# Reading a Helix-Turn-Helix Surface: An Antibody Fv Against a Sigma Factor-Like Protein

A single glycine sits in the short turn between two helices of this target, with greasy isoleucines just before it and a run of polar and basic residues just after. A binder here had to deal with both characters at once. The target was a sigma factor-like helix-turn-helix protein from Plesiomonas, a fold known for binding DNA, and the binder was an antibody Fv.

Every structure and every outcome below came from a prediction model; nothing was measured at the bench.

Target sequence: MCDHSLISVFHKCFPALTENQAKCAYLYAKGLSSAQIAKIIGTSRQNIDKHLHASAKKMSTSLSNLRLSVPLDITLFMLQRLDKT

Starting Fv, heavy then light variable domain: VH: QVQLVQSGAEVKKPGSSVKVSCKASGGSIYDYFISWVRQAPGQGLEWMGGINEKYDWLNYAQKFQGRVTITADESTSTAYMELSSLRSEDTAVYYCARHSYYDDDDDDDDDDYTIIWGQGTTVTVSS VL: QSALTQPASVSASPGQSITISCTGTSSDVDDDNDFSWYQQHPGKAPKLLIFDTTRRPSGVSHRFSGSKSGNTASLTISGLQAEDEADYYCASEDSDDREVFGTGTKVTVL

The two are predicted to dock like this:
Amino acid sequence: MCDHSLISVFHKCFPALTENQAKCAYLYAKGLSSAQIAKIIGTSRQNIDKHLHASAKKMSTSLSNLRLSVPLDITLFMLQRLDKT
Amino acid sequence: QVQLVQSGAEVKKPGSSVKVSCKASGGSIYDYFISWVRQAPGQGLEWMGGINEKYDWLNYAQKFQGRVTITADESTSTAYMELSSLRSEDTAVYYCARHSYYDDDDDDDDDDYTIIWGQGTTVTVSS
Amino acid sequence: QSALTQPASVSASPGQSITISCTGTSSDVDDDNDFSWYQQHPGKAPKLLIFDTTRRPSGVSHRFSGSKSGNTASLTISGLQAEDEADYYCASEDSDDREVFGTGTKVTVL
Repeated sequence: MCDHSLISVFHKCFPALTENQAKCAYLYAKGLSSAQIAKIIGTSRQNIDKHLHASAKKMSTSLSNLRLSVPLDITLFMLQRLDKT
Repeated sequence: QVQLVQSGAEVKKPGSSVKVSCKASGGSIYDYFISWVRQAPGQGLEWMGGINEKYDWLNYAQKFQGRVTITADESTSTAYMELSSLRSEDTAVYYCARHSYYDDDDDDDDDDYTIIWGQGTTVTVSS
Repeated sequence: QSALTQPASVSASPGQSITISCTGTSSDVDDDNDFSWYQQHPGKAPKLLIFDTTRRPSGVSHRFSGSKSGNTASLTISGLQAEDEADYYCASEDSDDREVFGTGTKVTVL
């Protein structure tokens, strides 16, 4: 599954996010830094930080939780279970 | 050593459209931000928009919203910019650029950022 | 498009240093955003000189340095050489992730 497919699925789970917010939150959760995301998508680091802050607020979580994804293995397992009908 | 090779010069009539291609030779465009910048004779640089195909990221300058379409074809490593409803003030050199980010995991200070430019495509709009 | 304001021209003799300013209007460019600088010789594509306000890409001379104060960025060219005669553009991003170029500065080496 390519990355933009997964971003679309993620965004459906959090429809209050803008498209750009969902993309930034997804990439950040994968472990990319705000600086890396900025260069990959062609904007400023400051704009990425604003998108991430807004996303965390709308998702009722903290940037630390998005960043750390603890426990990552449990999260991946839960997603695989939901993907089985 | 990646090169961006753009399509050749075009002469267009007002009201028509132009589609400029930008092909990566010796590399890819899929995982990179590709931007489009134009420059009218004797004028400054003007950003038109850009695309990162891998992340379905697409953005346009407000001035061109509704007239510009930027696409990419990963199978041919080619990006496209199409500008419609051409006017004489659209006469310019059109550039594509690929943004390459290098991240050394050891230290953020080792990060590098390079931009590879196409040679430019002259579009002339005259009646 | 909103433009970043630059002086139209700057001139100096070889070996001198020059500084080019780049000022955003507060409504269009975030005060915290970083700036980039481009050099363009006649008939050529632009070349990136500075990114993230102060950083040089590999292969760019240390004679080029960038800084900012508030919403004003500066490019300094030390030890001016004949080949530095070119047009120079700053750039930054607006809050909608759109790039905004400066008005451009022609540098003349006397």

Binder residues carry the prefix H: or L: for their chain, and residues without a prefix belong to the target. Numbering runs straight along each chain, not by an antibody scheme. The glycine was G42. I40 and I41 preceded it, T43 and S44 followed, and K39, R45 and K50 supplied positive charge nearby.

In the starting model, the heavy chain covered the isoleucines with H:F33 and H:W57, while acidic light-chain residues lay near the basic and polar side. Each design below was compared with the incumbent, the best design up to that point.

## 1. H:K54G + H:W57F

The first design made two changes in CDR-H2, and its predicted binding was weaker than the incumbent's. The starting Fv stayed in place.

H:K54 had formed a salt bridge with D3. H:W57 had packed on N20, K23 and I41 and hydrogen-bonded to the backbone of I41. The model could not place either replacement reliably, so no new contacts could be read. Glycine has no charge to offer D3, which may have contributed, but the pair did not show which change mattered more.

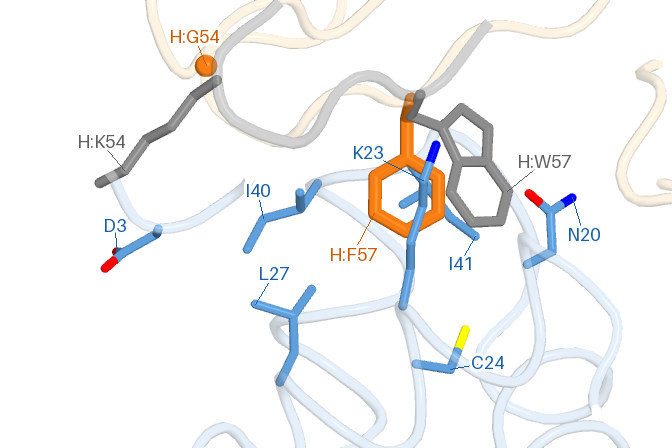
Close-up of H:W57F and H:K54G, with target residues including D3, N20, K23 and I41; the old side chains are gray, the new ones orange and the target's residues blue. The close-ups each come from a single predicted structure, whose polar contacts are dashed; only those that persist from model to model count as bonds in the text.

## 2. L:E99Q

This design changed one residue in CDR-L3, and its predicted binding was stronger. It became the incumbent.

L:E99 had made no lasting contact with the target, and neither did L:Q99. The change swapped a negative charge for a neutral amide of similar size, but the contacts did not explain the gain.

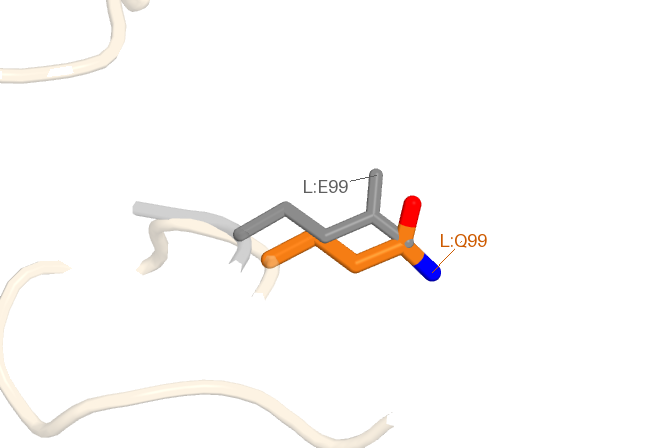
Close-up of L:E99Q, with no target residue close enough to be drawn.

## 3. H:D56Y

Here an aspartate in CDR-H2 became tyrosine, and predicted binding was weaker. The incumbent remained.

The backbone of H:D56 had hydrogen-bonded to K23. H:Y56 packed on H4 instead, and the whole pose moved. H:N52 gained packing on I40 and L:D97 gained a hydrogen bond to N20, yet these did not rescue the prediction. Tyrosine's much larger side chain was probably hard to accommodate without disturbing the loop.

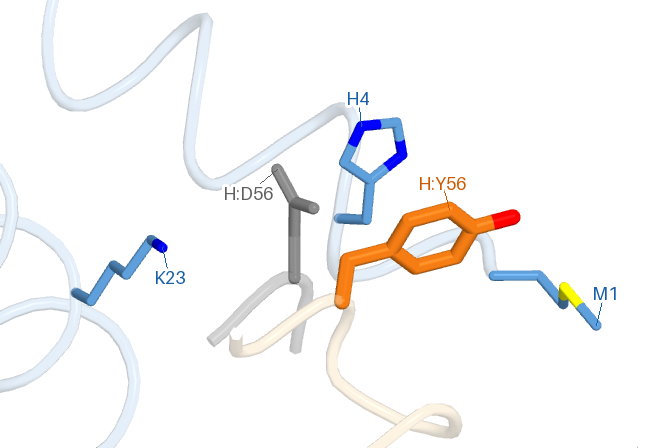
Close-up of H:D56Y, with target residues M1, H4 and K23.

## 4. H:N52Y

This design placed tyrosine at another CDR-H2 position, and predicted binding was much weaker. It was not carried forward.

The side chain of H:N52 had hydrogen-bonded to the backbone of I40. With tyrosine there, the model gave no dependable placement. The likeliest reason is size: asparagine is small, and a bulky ring may not have fitted so close to the target.

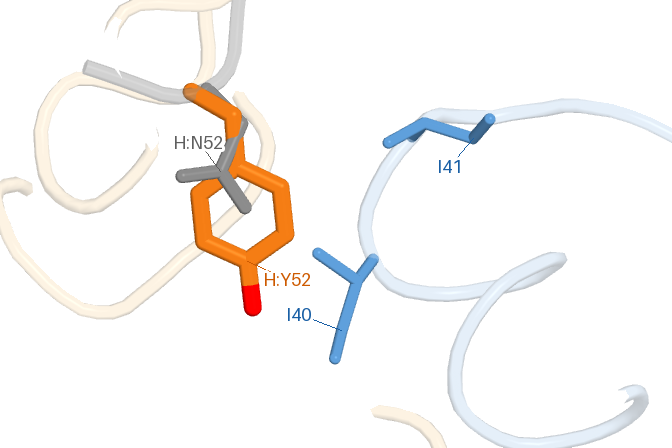
Close-up of H:N52Y laid onto the earlier design's pose, with target residues I40 and I41.

## 5. H:F33L + L:D34N

One change fell in CDR-H1 and the other in CDR-L1, and together they left predicted binding much weaker. The incumbent held.

H:F33 had packed on I41 and G42, and L:D34 had hydrogen-bonded to Q46. Neither new residue could be positioned with confidence. Leucine is greasy but lacks phenylalanine's flat aromatic ring, which may have mattered beside the glycine. Since L:D34N came along, the loss could not be pinned on H:F33L.

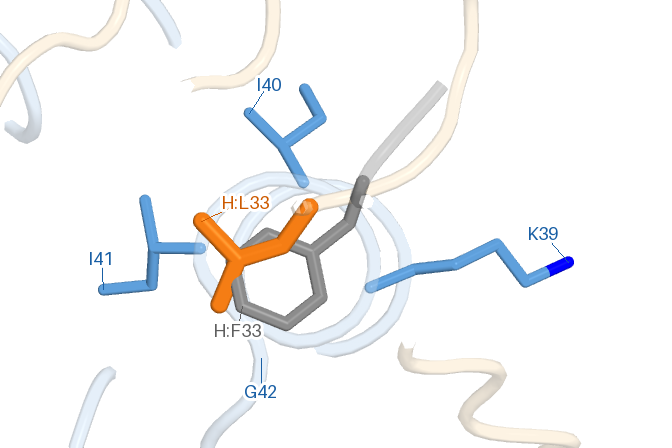
Close-up of H:F33L, with target residues K39, I40, I41 and G42.

## 6. H:N52T

Threonine replaced asparagine in CDR-H2, and predicted binding was essentially unchanged. The incumbent kept its asparagine.

H:T52 made the same kind of contact as H:N52, a side-chain hydrogen bond to the backbone of I40. Both residues are small and polar, which probably explains why one could stand in for the other. Tyrosine can also form hydrogen bonds, so the contrast with H:N52Y pointed towards size.

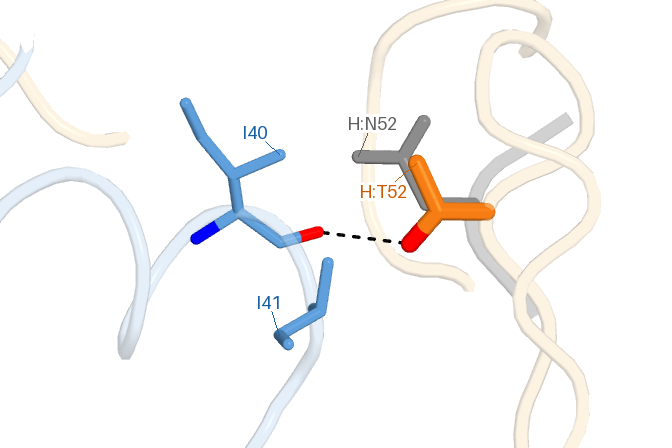
Close-up of H:N52T, with target residues I40 and I41.

## 7. H:Y113R + L:D34G

This design paired a change in CDR-H3 with one in CDR-L1, and predicted binding was stronger. Both changes were carried forward in the new incumbent.

H:Y113 had packed on K39; H:R113 hydrogen-bonded to the backbone of T43. L:D34 had bonded to Q46; L:G34 used its own backbone to bond to S44. The pose shifted as well. H:H99 now packed on G42, the backbone of H:D112 bonded to K39, and L:N33 bonded to K50. In exchange, H:Y101 and H:D103 lost their packing on Q36, and L:D52 lost its salt bridge with K39.

Arginine's long, polar side chain plausibly suited the exposed turn, but the two changes were never separated.

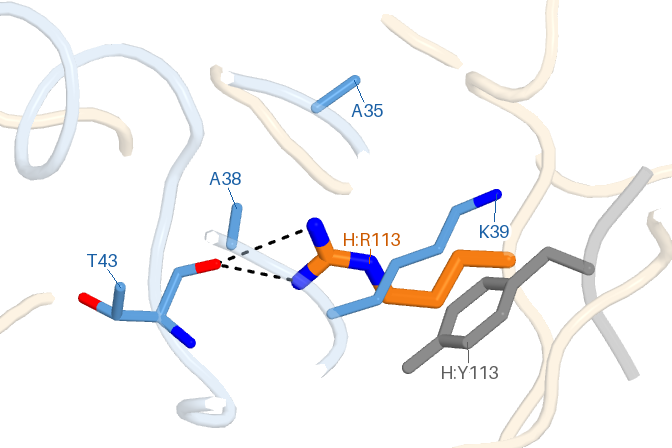
Close-up of H:Y113R, with target residues A35, A38, K39 and T43.

## 8. H:W57F + H:Y102A

Two aromatic residues were reduced here, one in CDR-H2 and one in CDR-H3, and predicted binding was about level. Neither change was adopted.

H:W57 had packed on N20, K23 and I41. H:F57 packed on K23, I40 and I41, so an aromatic ring still covered the greasy patch, which may be why little was lost. H:Y102 had no steady contact with the target, and nor did H:A102.

This result also cast doubt on H:W57F as the main culprit in the first design. The doubt was only partial, because the pose had since moved and H:Y102A was present.

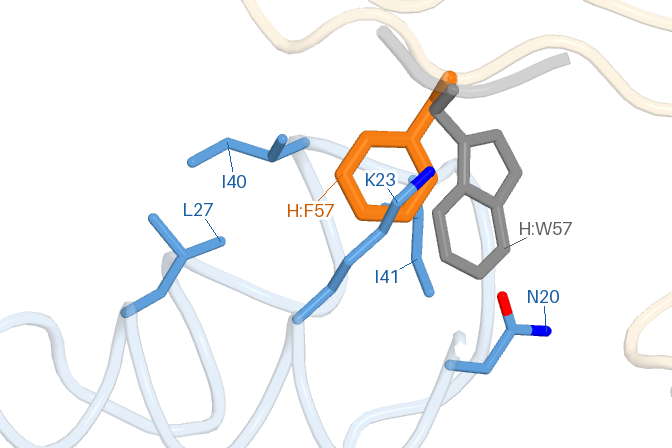
Close-up of H:W57F, with target residues N20, K23, L27, I40 and I41.

## 9. H:N52Y + H:D110E

Tyrosine returned to position 52, now with a CDR-H3 aspartate lengthened to glutamate. Predicted binding was much weaker, and the incumbent stayed.

H:N52 had again been bonded to the backbone of I40, while H:D110 had only grazed A35 and K39. The model found no convincing position for either new residue. Glutamate keeps the negative charge, so the bulk of H:Y52 is the likelier problem, consistent with its failure alone. The share due to H:D110E stayed unknown.

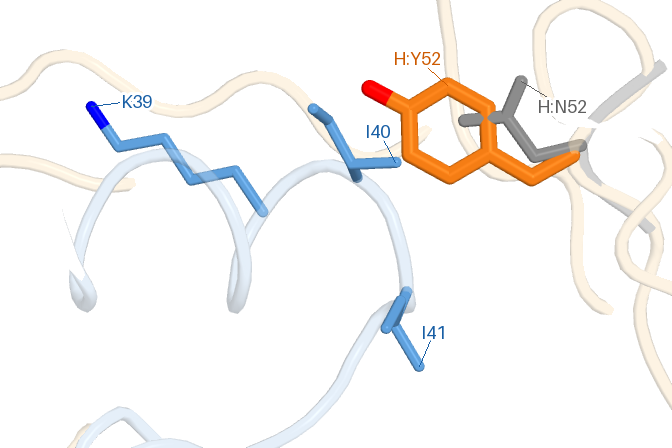
Close-up of H:N52Y laid onto the earlier design's pose, with target residues K39, I40 and I41.

## 10. L:D52N

A CDR-L2 aspartate became asparagine, a change of almost no size, yet predicted binding was much weaker. The aspartate was kept.

The side chain of L:D52 had hydrogen-bonded to the backbone of R45 and packed on that residue, while its backbone bonded to Q46. L:N52 kept only a faint touch on Q46. The pose shifted, and the contacts of H:H99 with G42, H:D112 with K39 and H:R113 with T43 all disappeared. New packing by H:N52 on I40, L:E93 on T43 and L:D97 on I41 did not make up for it.

As the two residues are so alike in size, the lost negative charge beside a basic arginine is the probable cause.

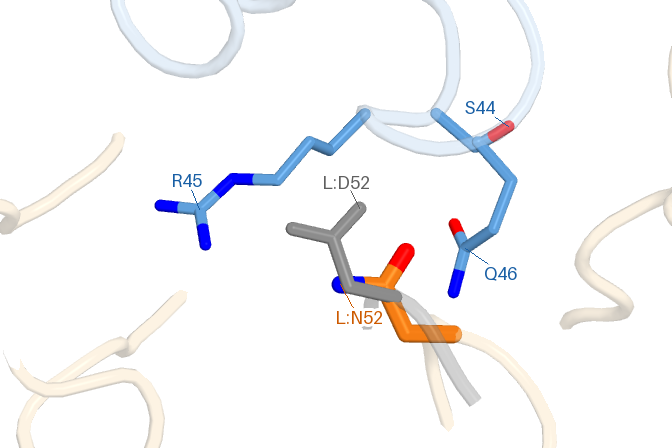
Close-up of L:D52N, with target residues S44, R45 and Q46.

## 11. H:K54W + L:D97K

This design put a large aromatic in CDR-H2 and reversed a charge in CDR-L3. Predicted binding was much weaker, and neither change was kept.

H:K54 had by now only brushed C2. L:D97 was far busier, with hydrogen bonds to N20, N47 and H51 and packing on H51. Neither replacement received a trustworthy position. A positive side chain near K50 would be expected to fit poorly, though H:K54W may also have done harm.

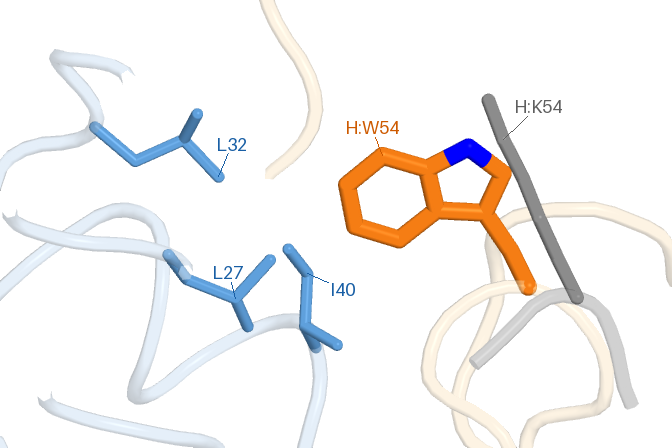
Close-up of H:K54W laid onto the earlier design's pose, with target residues L27, L32 and I40.

## 12. H:H99I

Isoleucine replaced histidine in CDR-H3, and predicted binding barely moved. The incumbent was unchanged.

H:H99 had packed on G42, and so did H:I99. H:F33 also gained packing on I40, without a visible benefit overall. Glycine offers no side chain to pair with, so simple packing may have been all this position needed.

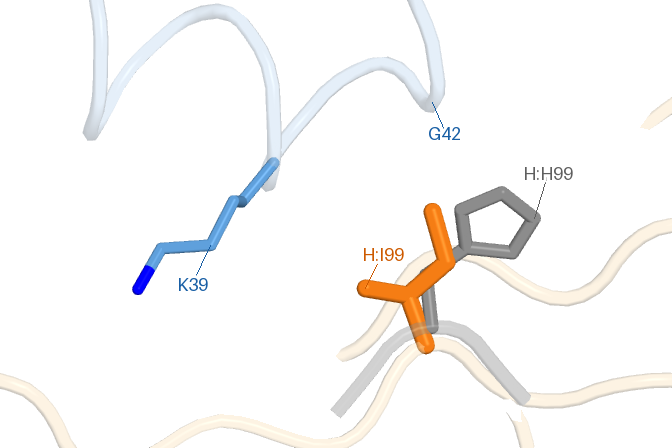
Close-up of H:H99I, with target residues K39 and G42.

## 13. H:Y101S + L:E93S

Serine was introduced in both CDR-H3 and CDR-L3, and predicted binding was stronger. This design became the incumbent.

H:Y101 had packed on K39, which H:S101 barely reached. Its neighbour H:Y102, previously idle, now packed on L32, Q36 and I40. L:E93 had bonded to T43 and S44 and packed on N47; L:S93 kept the bond to T43 and added a backbone bond to N47. H:H99 lost its packing on G42, and L:D97 its bond to N47.

The smaller serine at 101 may have made room for H:Y102 to settle on the greasy surface. The gain still belonged to the pair.

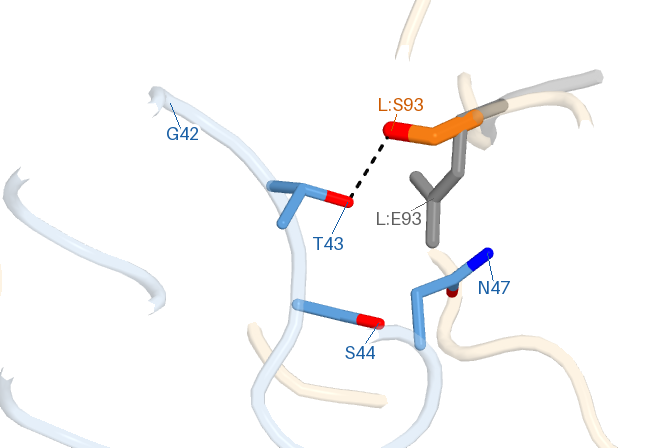
Close-up of L:E93S, with target residues G42, T43, S44 and N47.

## 14. L:N33K + L:D97L

These changes, in CDR-L1 and CDR-L3, left predicted binding about the same. They were not carried forward.

L:N33 had packed on N47 and bonded to K50, whereas L:K33 only skimmed Q46, N47 and K50. L:D97 had bonded to N20 and H51 and packed on I41 and H51; L:L97 packed on I41, N47, I48 and H51. Elsewhere, H:W57 reached C24, H:N59 bonded to N20 and H:Y102 packed on K39. Against that, L:D30 lost its salt bridge with K50, and the backbone bonds from L:G34 to S44 and L:S93 to N47 were lost.

Leucine's greasy packing may have offset the missing polar contacts.

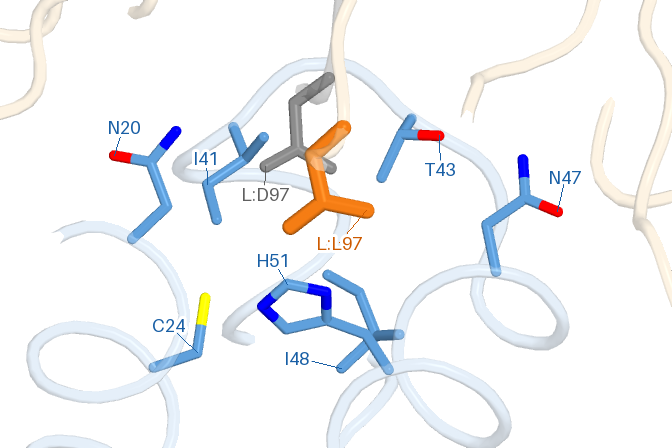
Close-up of L:D97L, with target residues including N20, I41, N47, I48 and H51.

## 15. L:G34S + L:S95F

A CDR-L1 glycine became serine and a CDR-L3 serine became phenylalanine. Predicted binding was much weaker, so the incumbent stood.

The backbone of L:G34 had bonded to S44 and N47; L:S34 bonded only to S44. L:F95 touched H51 as lightly as L:S95 had. H:Y102 lost L32, and L:D52 lost its bonds to R45 and Q46, while H:N52 gained packing on I40. Phenylalanine's added bulk may have disturbed the light chain, but L:G34S could equally have contributed.

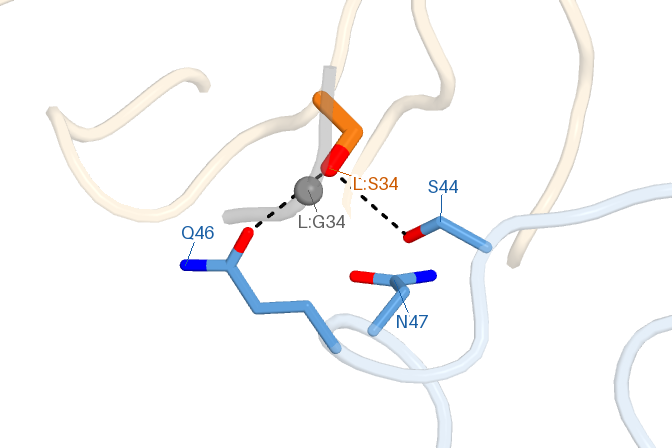
Close-up of L:G34S, with target residues S44, Q46 and N47.

## 16. H:F33P + L:D32L

This design altered CDR-H1 and CDR-L1, and predicted binding was much weaker. The incumbent was retained.

H:F33 had packed on I40, I41 and G42, but H:P33 reached only G42. L:D32 had packed on K50, and L:L32 made no steady contact. The backbone bond from L:S93 to N47 also vanished. Proline has no aromatic ring to spread over the isoleucines, a likely part of the loss, though L:D32L was not tested apart.

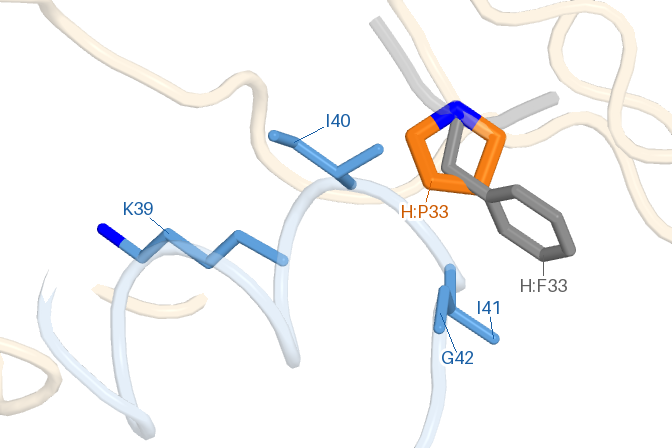
Close-up of H:F33P, with target residues K39, I40, I41 and G42.

## The best design

The overall best was the incumbent set by H:Y101S + L:E93S. It also carried L:E99Q, H:Y113R and L:D34G. Its predicted binding was much stronger than the starting Fv's, and the model was moderately confident in its interface.

Best Fv, heavy then light variable domain: VH: QVQLVQSGAEVKKPGSSVKVSCKASGGSIYDYFISWVRQAPGQGLEWMGGINEKYDWLNYAQKFQGRVTITADESTSTAYMELSSLRSEDTAVYYCARHSSYDDDDDDDDDDRTIIWGQGTTVTVSS VL: QSALTQPASVSASPGQSITISCTGTSSDVDDDNGFSWYQQHPGKAPKLLIFDTTRRPSGVSHRFSGSKSGNTASLTISGLQAEDEADYYCASSDSDDRQVFGTGTKVTVL

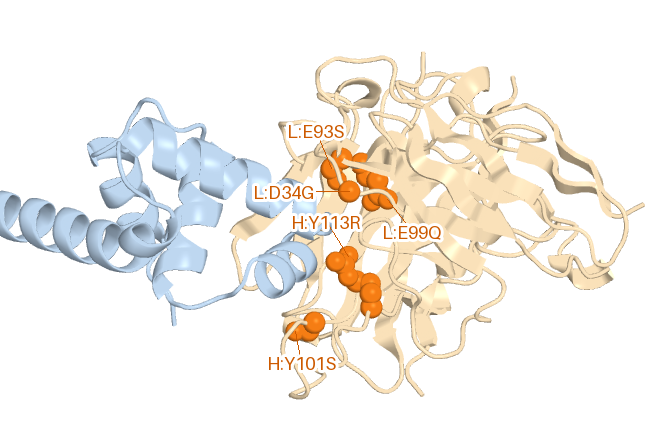
The whole final complex, with the target pale blue, the binder pale orange and the side chains that differ from the start shown as orange spheres.

## What this target wants from a binder

The predictions favored an aromatic surface over I40 and I41. Phenylalanine at H:33 was the safest choice, since leucine and proline both accompanied large losses, though each had a partner change. At H:57, phenylalanine replaced tryptophan at little cost in one pairing. H:Y102 added greasy contact in the best design.

At H:52, the predictions favored a small polar residue that could bond to the backbone of I40. Asparagine and threonine were nearly equal, and tyrosine failed both alone and in a pair. Tyrosine was also unwelcome at H:56.

Beside R45, the predictions favored aspartate at L:52, where even asparagine was costly. At L:97, aspartate or leucine looked tolerable, while lysine appeared in a much weaker pair. Around the turn, H:R113, L:G34 and L:S93 each arrived in a favorable pair, so their individual worth remained open.

The predictions advised against bulk where CDR-H2 meets the target closely, against losing the aromatic at H:33, and against giving up the negative charge at L:52.